# Tuning an antibody Fv against a DUF3846 domain-containing protein

The target is a DUF3846 domain-containing protein: MFYVLINSKGIDIRESKKMLTLKEMQNLVGIEGEPAYIEVASYQSFSDKSITMICDEEFLMKECQPTCKTIEGTVIHGQVLIVGTNAKKDDFDLLTGEQVLIVRREVLLARLLRPR

The starting Fv, numbered sequentially along each chain: VH: QVQLVQSGAEVKKPGASVKLSCKASGFFFDFFAASWVRQAPGQGLEWMGEIEPVIDETNYAQKFQGRVTITADTSTSTAYMELSSLRSEDTAVYYCAREGDITSDDTTYFWNKIFKSWGQGTLVTVSS VL: DIQMTQSPSSLSASVGDKVTITCHASQGIDDDLAWYQQKPGKAPKPLIYAASNLHSGVPSRFSGGGSGADYTLTISSLQPEDFATYYCQQTDSLPFTFGQGTKVEIK

The predicted pose of the binder on its target:
């Protein structure tokens, strides 16, 4: 199972056997040594509605650089964590390999990464 | 973990075309771009182009634009490179390479911007 | 295209020597620089990514540095297995160009 990190330098696909804890998610989207208050960046970030984009809710106050754009057109700043929601949609879950392909395709087509 | 196995050596005459293959082992074939890099005898590395399999998008170095075609068959986990109108200076070892990798227990947030996996290379000799 | 220029083109050194190879980009590349080691008849082997991060399994005697347009690869104490050709590559923008290579030879 997988989760995905996006920042201004690119996409990082990571494999994990266990779902991330809240503290781990906070550290992944936060600045080093300063964990974030996390939030869902968009309720419908991807064509698969079980794929969820998590960001630092204070990214504008921290003057983070733009990293990606949701399907609704919202520009997210700072480090972004992509995970799933479980079948009941009451908690987060890891991504399947098929979901990672959806993330990569939709991010590349939307050109959410920093221009080169 | 990921292994890239390339097709065998080829001998071609000037003006011919060559199509090389690069088969990946593993279910991650579609996650990363596949690149082709060549090296003429005694020379350095030269990036030729890439394909992004999930969107079927290619990018070619300007030097090869119009002569190179890179494709992928996701059902067989195989990338291909075809170089047309061969000439003697196209004599080289041709490598396939893949950028990125699946990381685990990694603490970093940045791209793995390195060709982590390389095929064994395929020698193409162009001579009359 | 971003041109990558390595210096020196070749060098001779002894086991135990400190070796420094430089790589100059024709414009800033924001640390999007990789280093590879290649031995004769073999595919290149990854060493360093993002200018300064060691690839898995690379000995700690290798280190990368620099920023902007100017980068270095350092081998703190050269070992017999380190005699090879070294390449830098920029991965900031397409096409992902390589330096011309630096051959490290035994003195």
């Amino acid at each position: 199972m997988f989760y995905v990190l996006i920042n201004s330098k690119g996409i990082d696909i990571r494999e994990s056997k266990k779902m991330l804890t809240l503290k781990e998610m906070q550290n992944l989207v936060g600045i080093e040594g300063e964990p974030a208050y996390i939030e869902v960046a968009s309720y419908q970030s991807f064509s698969d509605k079980s794929i969820t984009m998590i960001c630092d809710e204070e990214f504008l106050m921290k003057e983070c650089q733009p990293t990606c754009k949701t399907i609704e057109g919202t520009v997210i700043h700072g480090q972004v964590l992509i995970v799933g929601t479980n079948a009941k949609k009451d908690d987060f879950d890891l991504l399947t390999g098929e979901q990672v392909l959806i993330v990569r395709r939709e991010v590349l087509l939307a050109r959410l990464l920093r221009p080169r | 973990q990921v292994q890239l196995v390339q097709s065998g050596a080829e001998v071609k005459k000037p003006g011919a075309s060559v199509k090389l293959s690069c088969k990946a082992s593993g279910f991650f074939f579609d996650f990363f771009a596949a690149s082709w890099v060549r090296q003429a005898p005694g020379q350095g590395l030269e990036w030729m182009g890439e394909i992004e399999p999930v969107i079927d998008e290619t990018n070619y170095a300007q030097k090869f634009q119009g002569r190179v075609t890179i494709t992928a068959d996701t059902s067989t986990s195989t990338a291909y490179m075809e170089l047309s109108s061969l000439r003697s200076e196209d004599t080289a070892v041709y490598y396939c390479a893949r950028e990125g990798d699946i990381t685990s227990d990694d603490t970093t947030y940045f791209w793995n911007k390195i060709f982590k996996s390389w095929g064994q290379g395929t020698l193409v000799t162009v001579s009359s | 295209d971003i041109q990558m220029t390595q210096s020196p083109s070749s060098l001779s050194a002894s086991v135990g020597d400190k070796v420094t190879i430089t790589c100059h980009a024709s414009q800033g590349i924001d640390d999007d620089l990789a280093w590879y080691q290649q031995k004769p008849g073999k595919a290149p082997k990854p060493l360093i990514y993002a200018a300064s991060n060691l690839h898995s399994g690379v000995p700690s005697r290798f280190s990368g540095g620099g920023s902007g347009a100017d980068y270095t690869l350092t081998i703190s104490s050269l070992q017999p297995e380190d005699f090879a050709t070294y390449y830098c590559q920029q991965t900031d923008s397409l096409p992902f160009t390589f330096g011309q290579g630096t051959k490290v030879e035994i003195k």

All structures and outcomes here are computed predictions, unconfirmed by experiment.

## Heavy D30G

If heavy D30G is made in CDR-H1, would you expect a stronger or weaker binder? Weaker, by prediction.

Heavy Asp30 rests against Leu101 on a target helix. Glycine removes that side chain, and the variant cannot be placed on the target reliably, so its contacts are unknown. The starting design remains the running best.

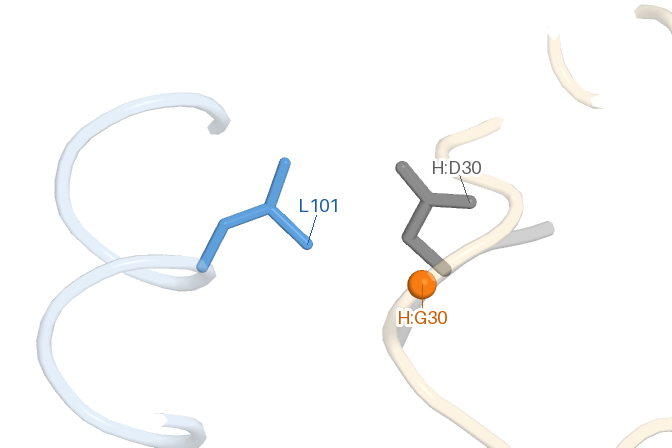
Heavy D30G near target Leu101, with the old side chain in gray, the new residue in orange and the target in blue. Each close-up shows one of several predicted models, with close polar atoms joined by dashes; only those that persist from model to model count as bonds in the text.

## Heavy D30G and heavy T108P

With heavy T108P in CDR-H3 added to heavy D30G, is the variant predicted to bind more tightly than the running best? Yes, far more tightly.

Heavy Gly30 only grazes target Leu101 and Arg104. Heavy Thr108 brushes target Asp12 and Arg14, while the proline has no lasting contact. Its neighbours gain hydrogen bonds, however: heavy Asp105 to target Tyr3 and Ser16, and the heavy Thr107 backbone to target Arg14. Heavy Val54 loses its packing against target Arg104.

Since D30G alone does worse, the proline makes the difference, perhaps by stiffening the loop in a shape that suits the target's strands. Both mutations carry forward.

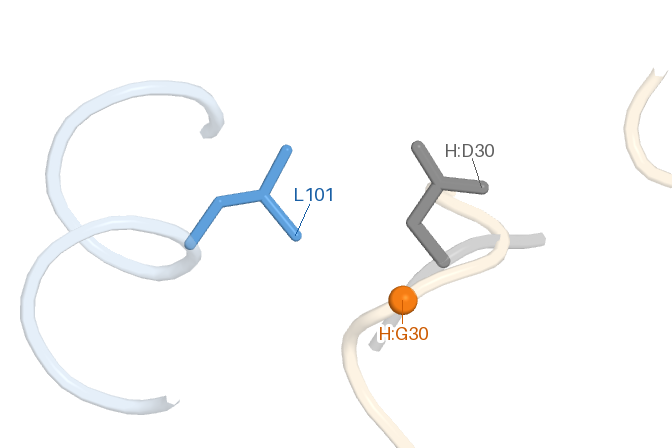
Heavy D30G beside target Leu101.

## Heavy G30L and light N53R

Is the variant with heavy G30L and light N53R predicted to be the better binder? No, it is predicted to be worse.

Heavy Leu30 restores contact with target Leu101, and heavy Val54 regains target Arg104, but heavy Asp105 loses its hydrogen bond to target Tyr3. Light position 53, in CDR-L2, has no consistent contact before or after. Neither mutation can be blamed separately, and both are dropped.

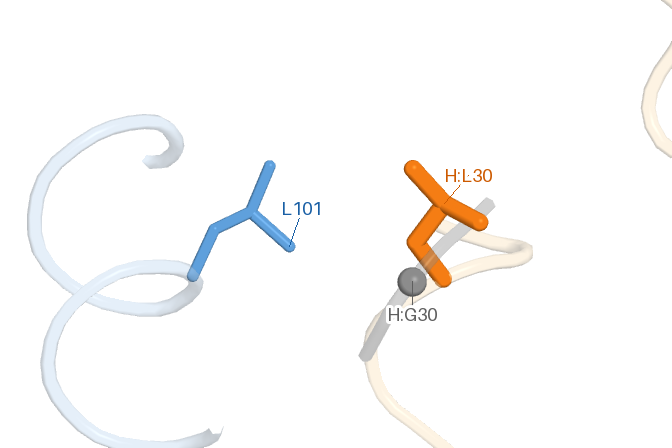
Heavy G30L beside target Leu101.

## Heavy I102A

What happens to predicted affinity when heavy I102A is introduced into CDR-H3? It falls.

Heavy Ile102 lies against target Phe2 and Glu15, whereas alanine reaches only Phe2. The bond from heavy Asp105 to target Tyr3 also goes, although heavy Phe27 picks up target Gly97. The larger hydrophobic side chain probably covers the strand surface better, and isoleucine stays.

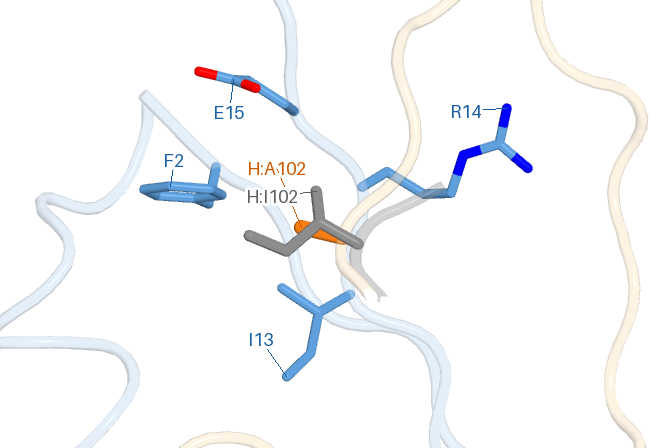
Heavy I102A with target Phe2, Ile13, Arg14 and Glu15.

## Heavy G30R and light D32E

Good or bad for predicted binding: heavy G30R with light D32E? Very bad.

In the running best, heavy Gly30 skims target Leu101 and Arg104, and light Asp32 in CDR-L1 forms a salt bridge with target Lys9. The variant has no dependable pose to inspect. Arginine might be repelled by target Arg104, or the longer glutamate might fit the lysine poorly, but both ideas are guesses. Neither mutation is kept.

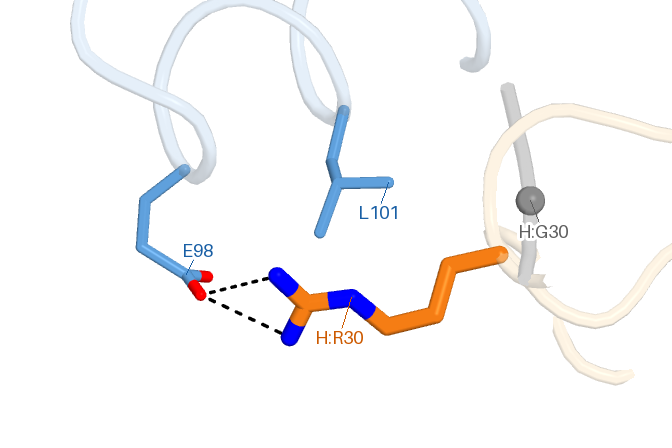
Heavy G30R with target Glu98 and Leu101.

## Heavy F28Y

If heavy F28Y is made in CDR-H1, would you call the result stronger or weaker? Stronger, as modelled.

Both rings sit against target Phe2, so the aromatic pairing survives the added hydroxyl. Elsewhere, heavy Asp105 loses its hydrogen bonds to target Tyr3 and Ser16. These contacts do not explain the gain. F28Y joins the running best.

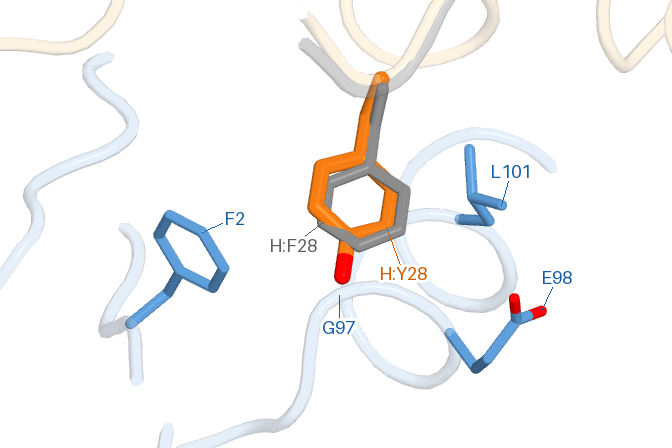
Heavy F28Y with target Phe2, Gly97, Glu98 and Leu101.

## Heavy F110L and light D30L

Is the variant with heavy F110L and light D30L expected to bind more tightly than the running best? No, about as tightly.

In CDR-H3, heavy Leu110 keeps the backbone hydrogen bond to target Asp12 but gives up phenylalanine's packing against target Leu5, Ile6, Asn7 and Asp12. Heavy Trp111 gains contact with target Leu5, which may compensate. In CDR-L1, light Leu30 loses the salt bridge to target Lys9 while retaining its backbone bond there. The pair is tolerated but not carried forward.

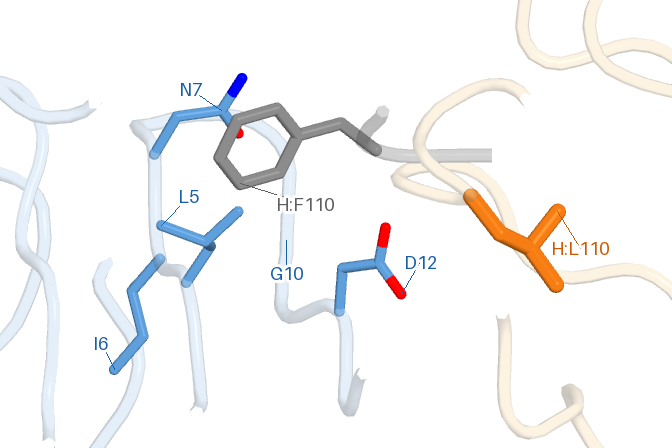
Heavy F110L with target Leu5, Ile6, Asn7, Gly10 and Asp12.

## Heavy Y109N

Is the heavy Y109N variant predicted to be the better binder? No, it is predicted to be comparable.

Heavy Tyr109 in CDR-H3 leans on target Leu5, Arg14 and Leu28, and the small, polar asparagine holds none of these contacts. Heavy Asp105 regains its hydrogen bond to target Tyr3, while heavy Ser104 loses a backbone bond to target Arg14. The ring seems to add little overall, despite its contacts. The running best is unchanged.

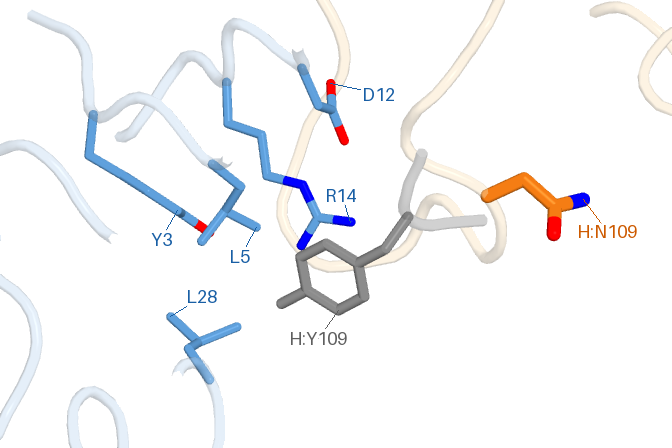
Heavy Y109N with target Tyr3, Leu5, Asp12, Arg14 and Leu28.

## Heavy G30R and heavy D105E

What happens to modelled affinity when heavy G30R and heavy D105E are introduced together? It falls sharply.

Heavy Arg30 settles against target Leu101, which glycine only skims. Heavy Asp105 just brushes target Arg14, whereas glutamate packs against target Ser16 and hydrogen-bonds to it. These added contacts do not account for the loss. Both variants carrying heavy Arg30 do far worse, which casts suspicion on it without isolating it. Both mutations are discarded.

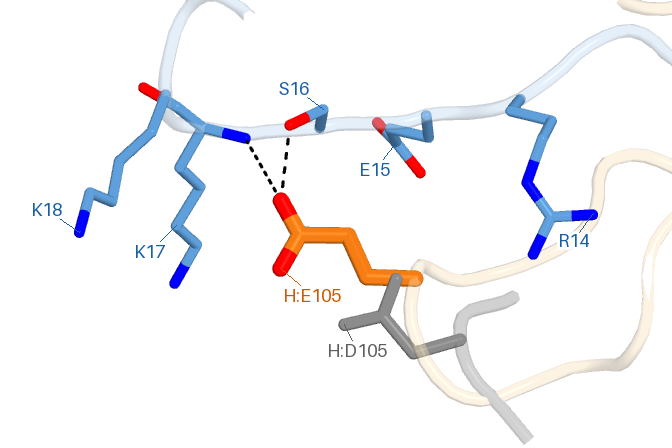
Heavy D105E with target Arg14, Glu15, Ser16, Lys17 and Lys18.

## Heavy I102H and heavy T103V

Good or bad for computed binding: heavy I102H with heavy T103V? Bad, by a wide margin.

Heavy Thr103 runs along a target strand, pairing backbone to backbone with Ile13 and Glu15, hydrogen-bonding to Asp12 and lying against Arg14. Valine, similar in shape but lacking the hydroxyl, merely grazes target Asp12 and Arg14. Heavy His102 loses isoleucine's hold on target Phe2 and Glu15 and scarcely reaches Asp12.

Heavy Ser104 and Tyr109 also let go of target Arg14, with the tyrosine gaining target Gln79. The loop appears to slip from the strand, though either mutation could be responsible. Neither is kept.

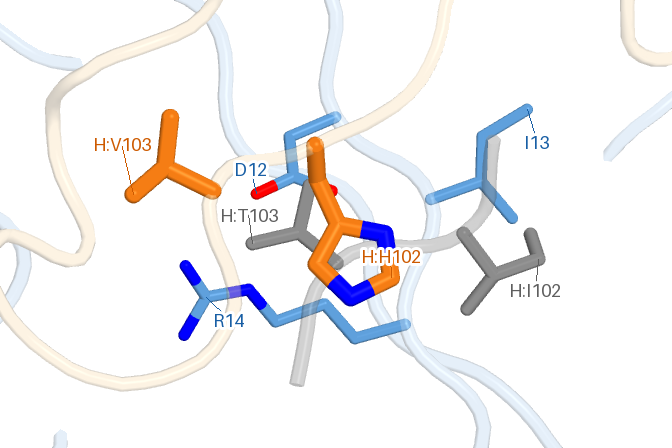
Heavy I102H and T103V with target Asp12, Ile13 and Arg14, the old binder overlaid on the new pose.

## Heavy Y109V

If heavy Y109V is made, would you expect a stronger or weaker binder? The prediction is stronger.

Valine keeps tyrosine's contacts with target Leu5 and Arg14 and gives up Leu28. Heavy Asp105 now pairs backbone to backbone with target Glu15, and both touches and hydrogen-bonds to target Ser16. Heavy Phe110 loses target Asn7.

Compared with tyrosine and asparagine, a compact hydrophobic residue may offer the useful packing without the bulk, letting the loop lie closer along the strand. Y109V enters the running best.

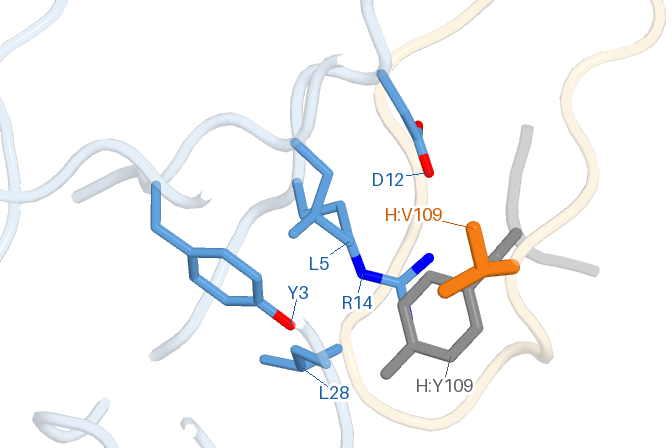
Heavy Y109V with target Tyr3, Leu5, Asp12, Arg14 and Leu28.

## Heavy D101F

Is the heavy D101F variant modelled to bind more tightly than the running best? No, far less tightly.

Heavy Asp101 in CDR-H3 hardly meets target Ile13, while phenylalanine presses against both Phe2 and Ile13. But heavy Thr103 loses its hydrogen bond to target Asp12, its backbone pairing with Ile13 and its packing against Arg14. The ring probably gains its hydrophobic contact at the cost of the strand pairing. Aspartate stays.

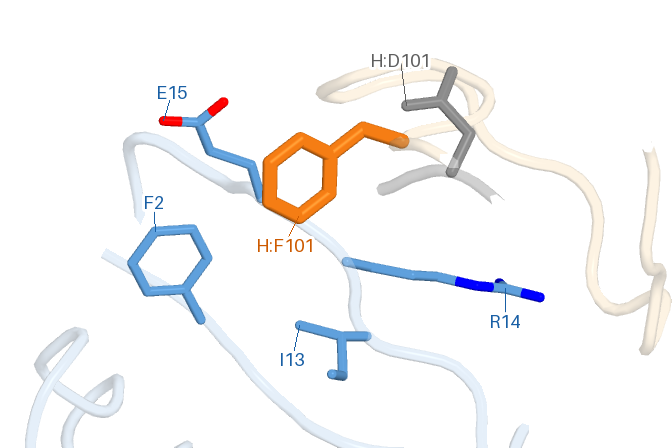
Heavy D101F with target Phe2, Ile13, Arg14 and Glu15.

## Heavy D105F and light D32W

Is the variant with heavy D105F and light D32W predicted to be the better binder? No, it is predicted to be much worse.

Heavy Phe105 keeps aspartate's packing and backbone pairing, reaches target Leu20 and Glu24, and trades the hydrogen bond to target Ser16 for a backbone bond to Tyr3. Light Trp32 replaces the salt bridge to target Lys9 with simple packing.

Heavy Phe110 gains target Leu5 and Asn7, but heavy Phe32, Thr103 and Val109 lose their packing against target Ile13, Arg14 and Leu5, respectively. Lost polar bonds and added bulk may both matter, and the two mutations cannot be judged apart. Both are dropped.

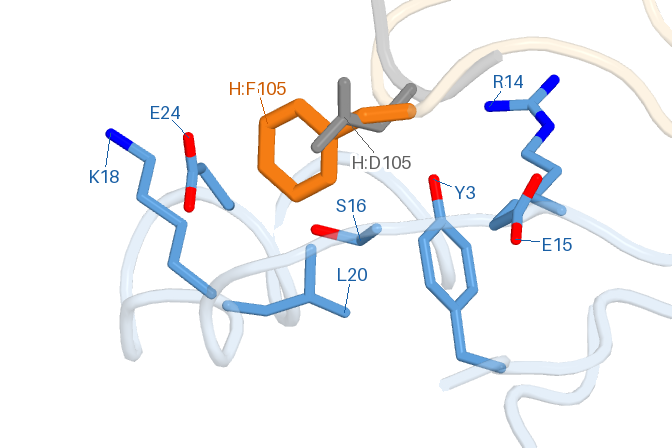
Heavy D105F with target residues including Tyr3, Glu15, Ser16, Leu20 and Glu24.

## Heavy V54G

What happens to expected affinity when heavy V54G is introduced into CDR-H2? It falls.

Heavy Val54 rests against target Arg104 and Arg105, whose long side chains offer nonpolar surface as well as charge. Glycine makes only glancing contact with them. Heavy Glu52 and Glu57 gain target Leu112, and heavy Glu99 forms a salt bridge with target Arg111, but these apparently do not compensate. Valine is retained.

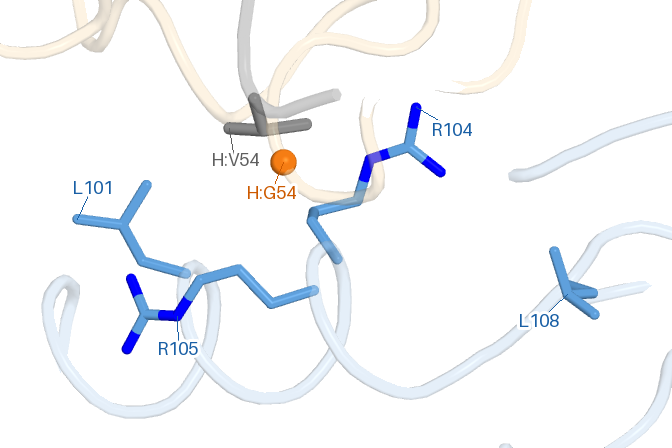
Heavy V54G with target Leu101, Arg104, Arg105 and Leu108.

## Heavy F31Y

Good or bad for predicted binding: heavy F31Y in CDR-H1? Bad.

Heavy Phe31 nestles among target Phe2, Ile13, Gly97, Val100 and Leu101, with a backbone hydrogen bond to Arg104. Tyrosine keeps most of this and adds a bond to the target Gly97 backbone, but loses Phe2. Heavy Trp111 also loses target Gln79. This hydrophobic pocket seems to accommodate a hydroxyl poorly, so phenylalanine stays.

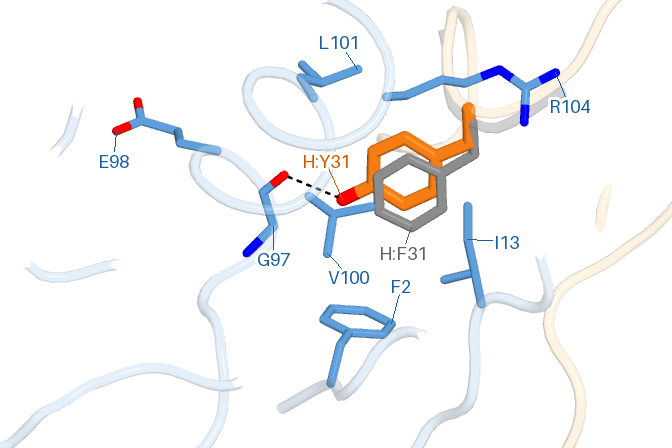
Heavy F31Y with target residues including Phe2, Ile13, Gly97, Val100 and Leu101.

## Heavy F28Y, D30G, T108P and Y109V together

The best design overall carries these four mutations. It has a confidently modelled interface and is predicted to bind far better than the start.

Its sequence: VH: QVQLVQSGAEVKKPGASVKLSCKASGFYFGFFAASWVRQAPGQGLEWMGEIEPVIDETNYAQKFQGRVTITADTSTSTAYMELSSLRSEDTAVYYCAREGDITSDDTPVFWNKIFKSWGQGTLVTVSS VL: DIQMTQSPSSLSASVGDKVTITCHASQGIDDDLAWYQQKPGKAPKPLIYAASNLHSGVPSRFSGGGSGADYTLTISSLQPEDFATYYCQQTDSLPFTFGQGTKVEIK

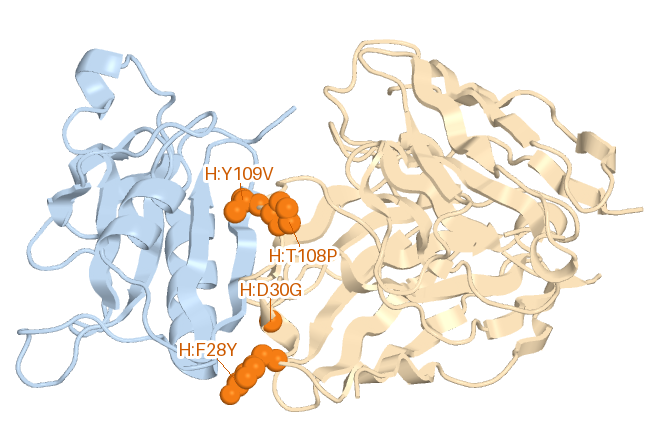
The whole final complex, with the target in pale blue, the binder in pale orange and the side chains that differ from the start as orange spheres.

## What this target wants from a binder

The predictions favor a CDR-H3 that lies along the target strand from Asp12 to Ser16, with heavy Thr103 and Asp105 supplying hydrogen bonds and backbone pairing. Around them, they prefer isoleucine to alanine at heavy 102, proline at heavy 108 (tested only alongside heavy Gly30) and a compact hydrophobic valine at heavy 109.

Near target Phe2 and the helix, they favor tyrosine at heavy 28, phenylalanine at heavy 31 and valine over glycine at heavy 54. Acidic residues meet the target's positive charges: heavy Glu52 pairs with target Arg104, and light Asp30 and Asp32 with target Lys9, though light Asp30 appears replaceable. Heavy Ile55 adds helix packing and heavy Trp111 covers a broad patch around target Lys9, but neither is tested by mutation.

The predictions argue against phenylalanine at heavy 101, a hydroxyl on the heavy 31 ring and, on paired evidence only, arginine at heavy 30. Above all, they disfavor changes that loosen heavy Thr103 from the target strand, even when new contacts appear elsewhere.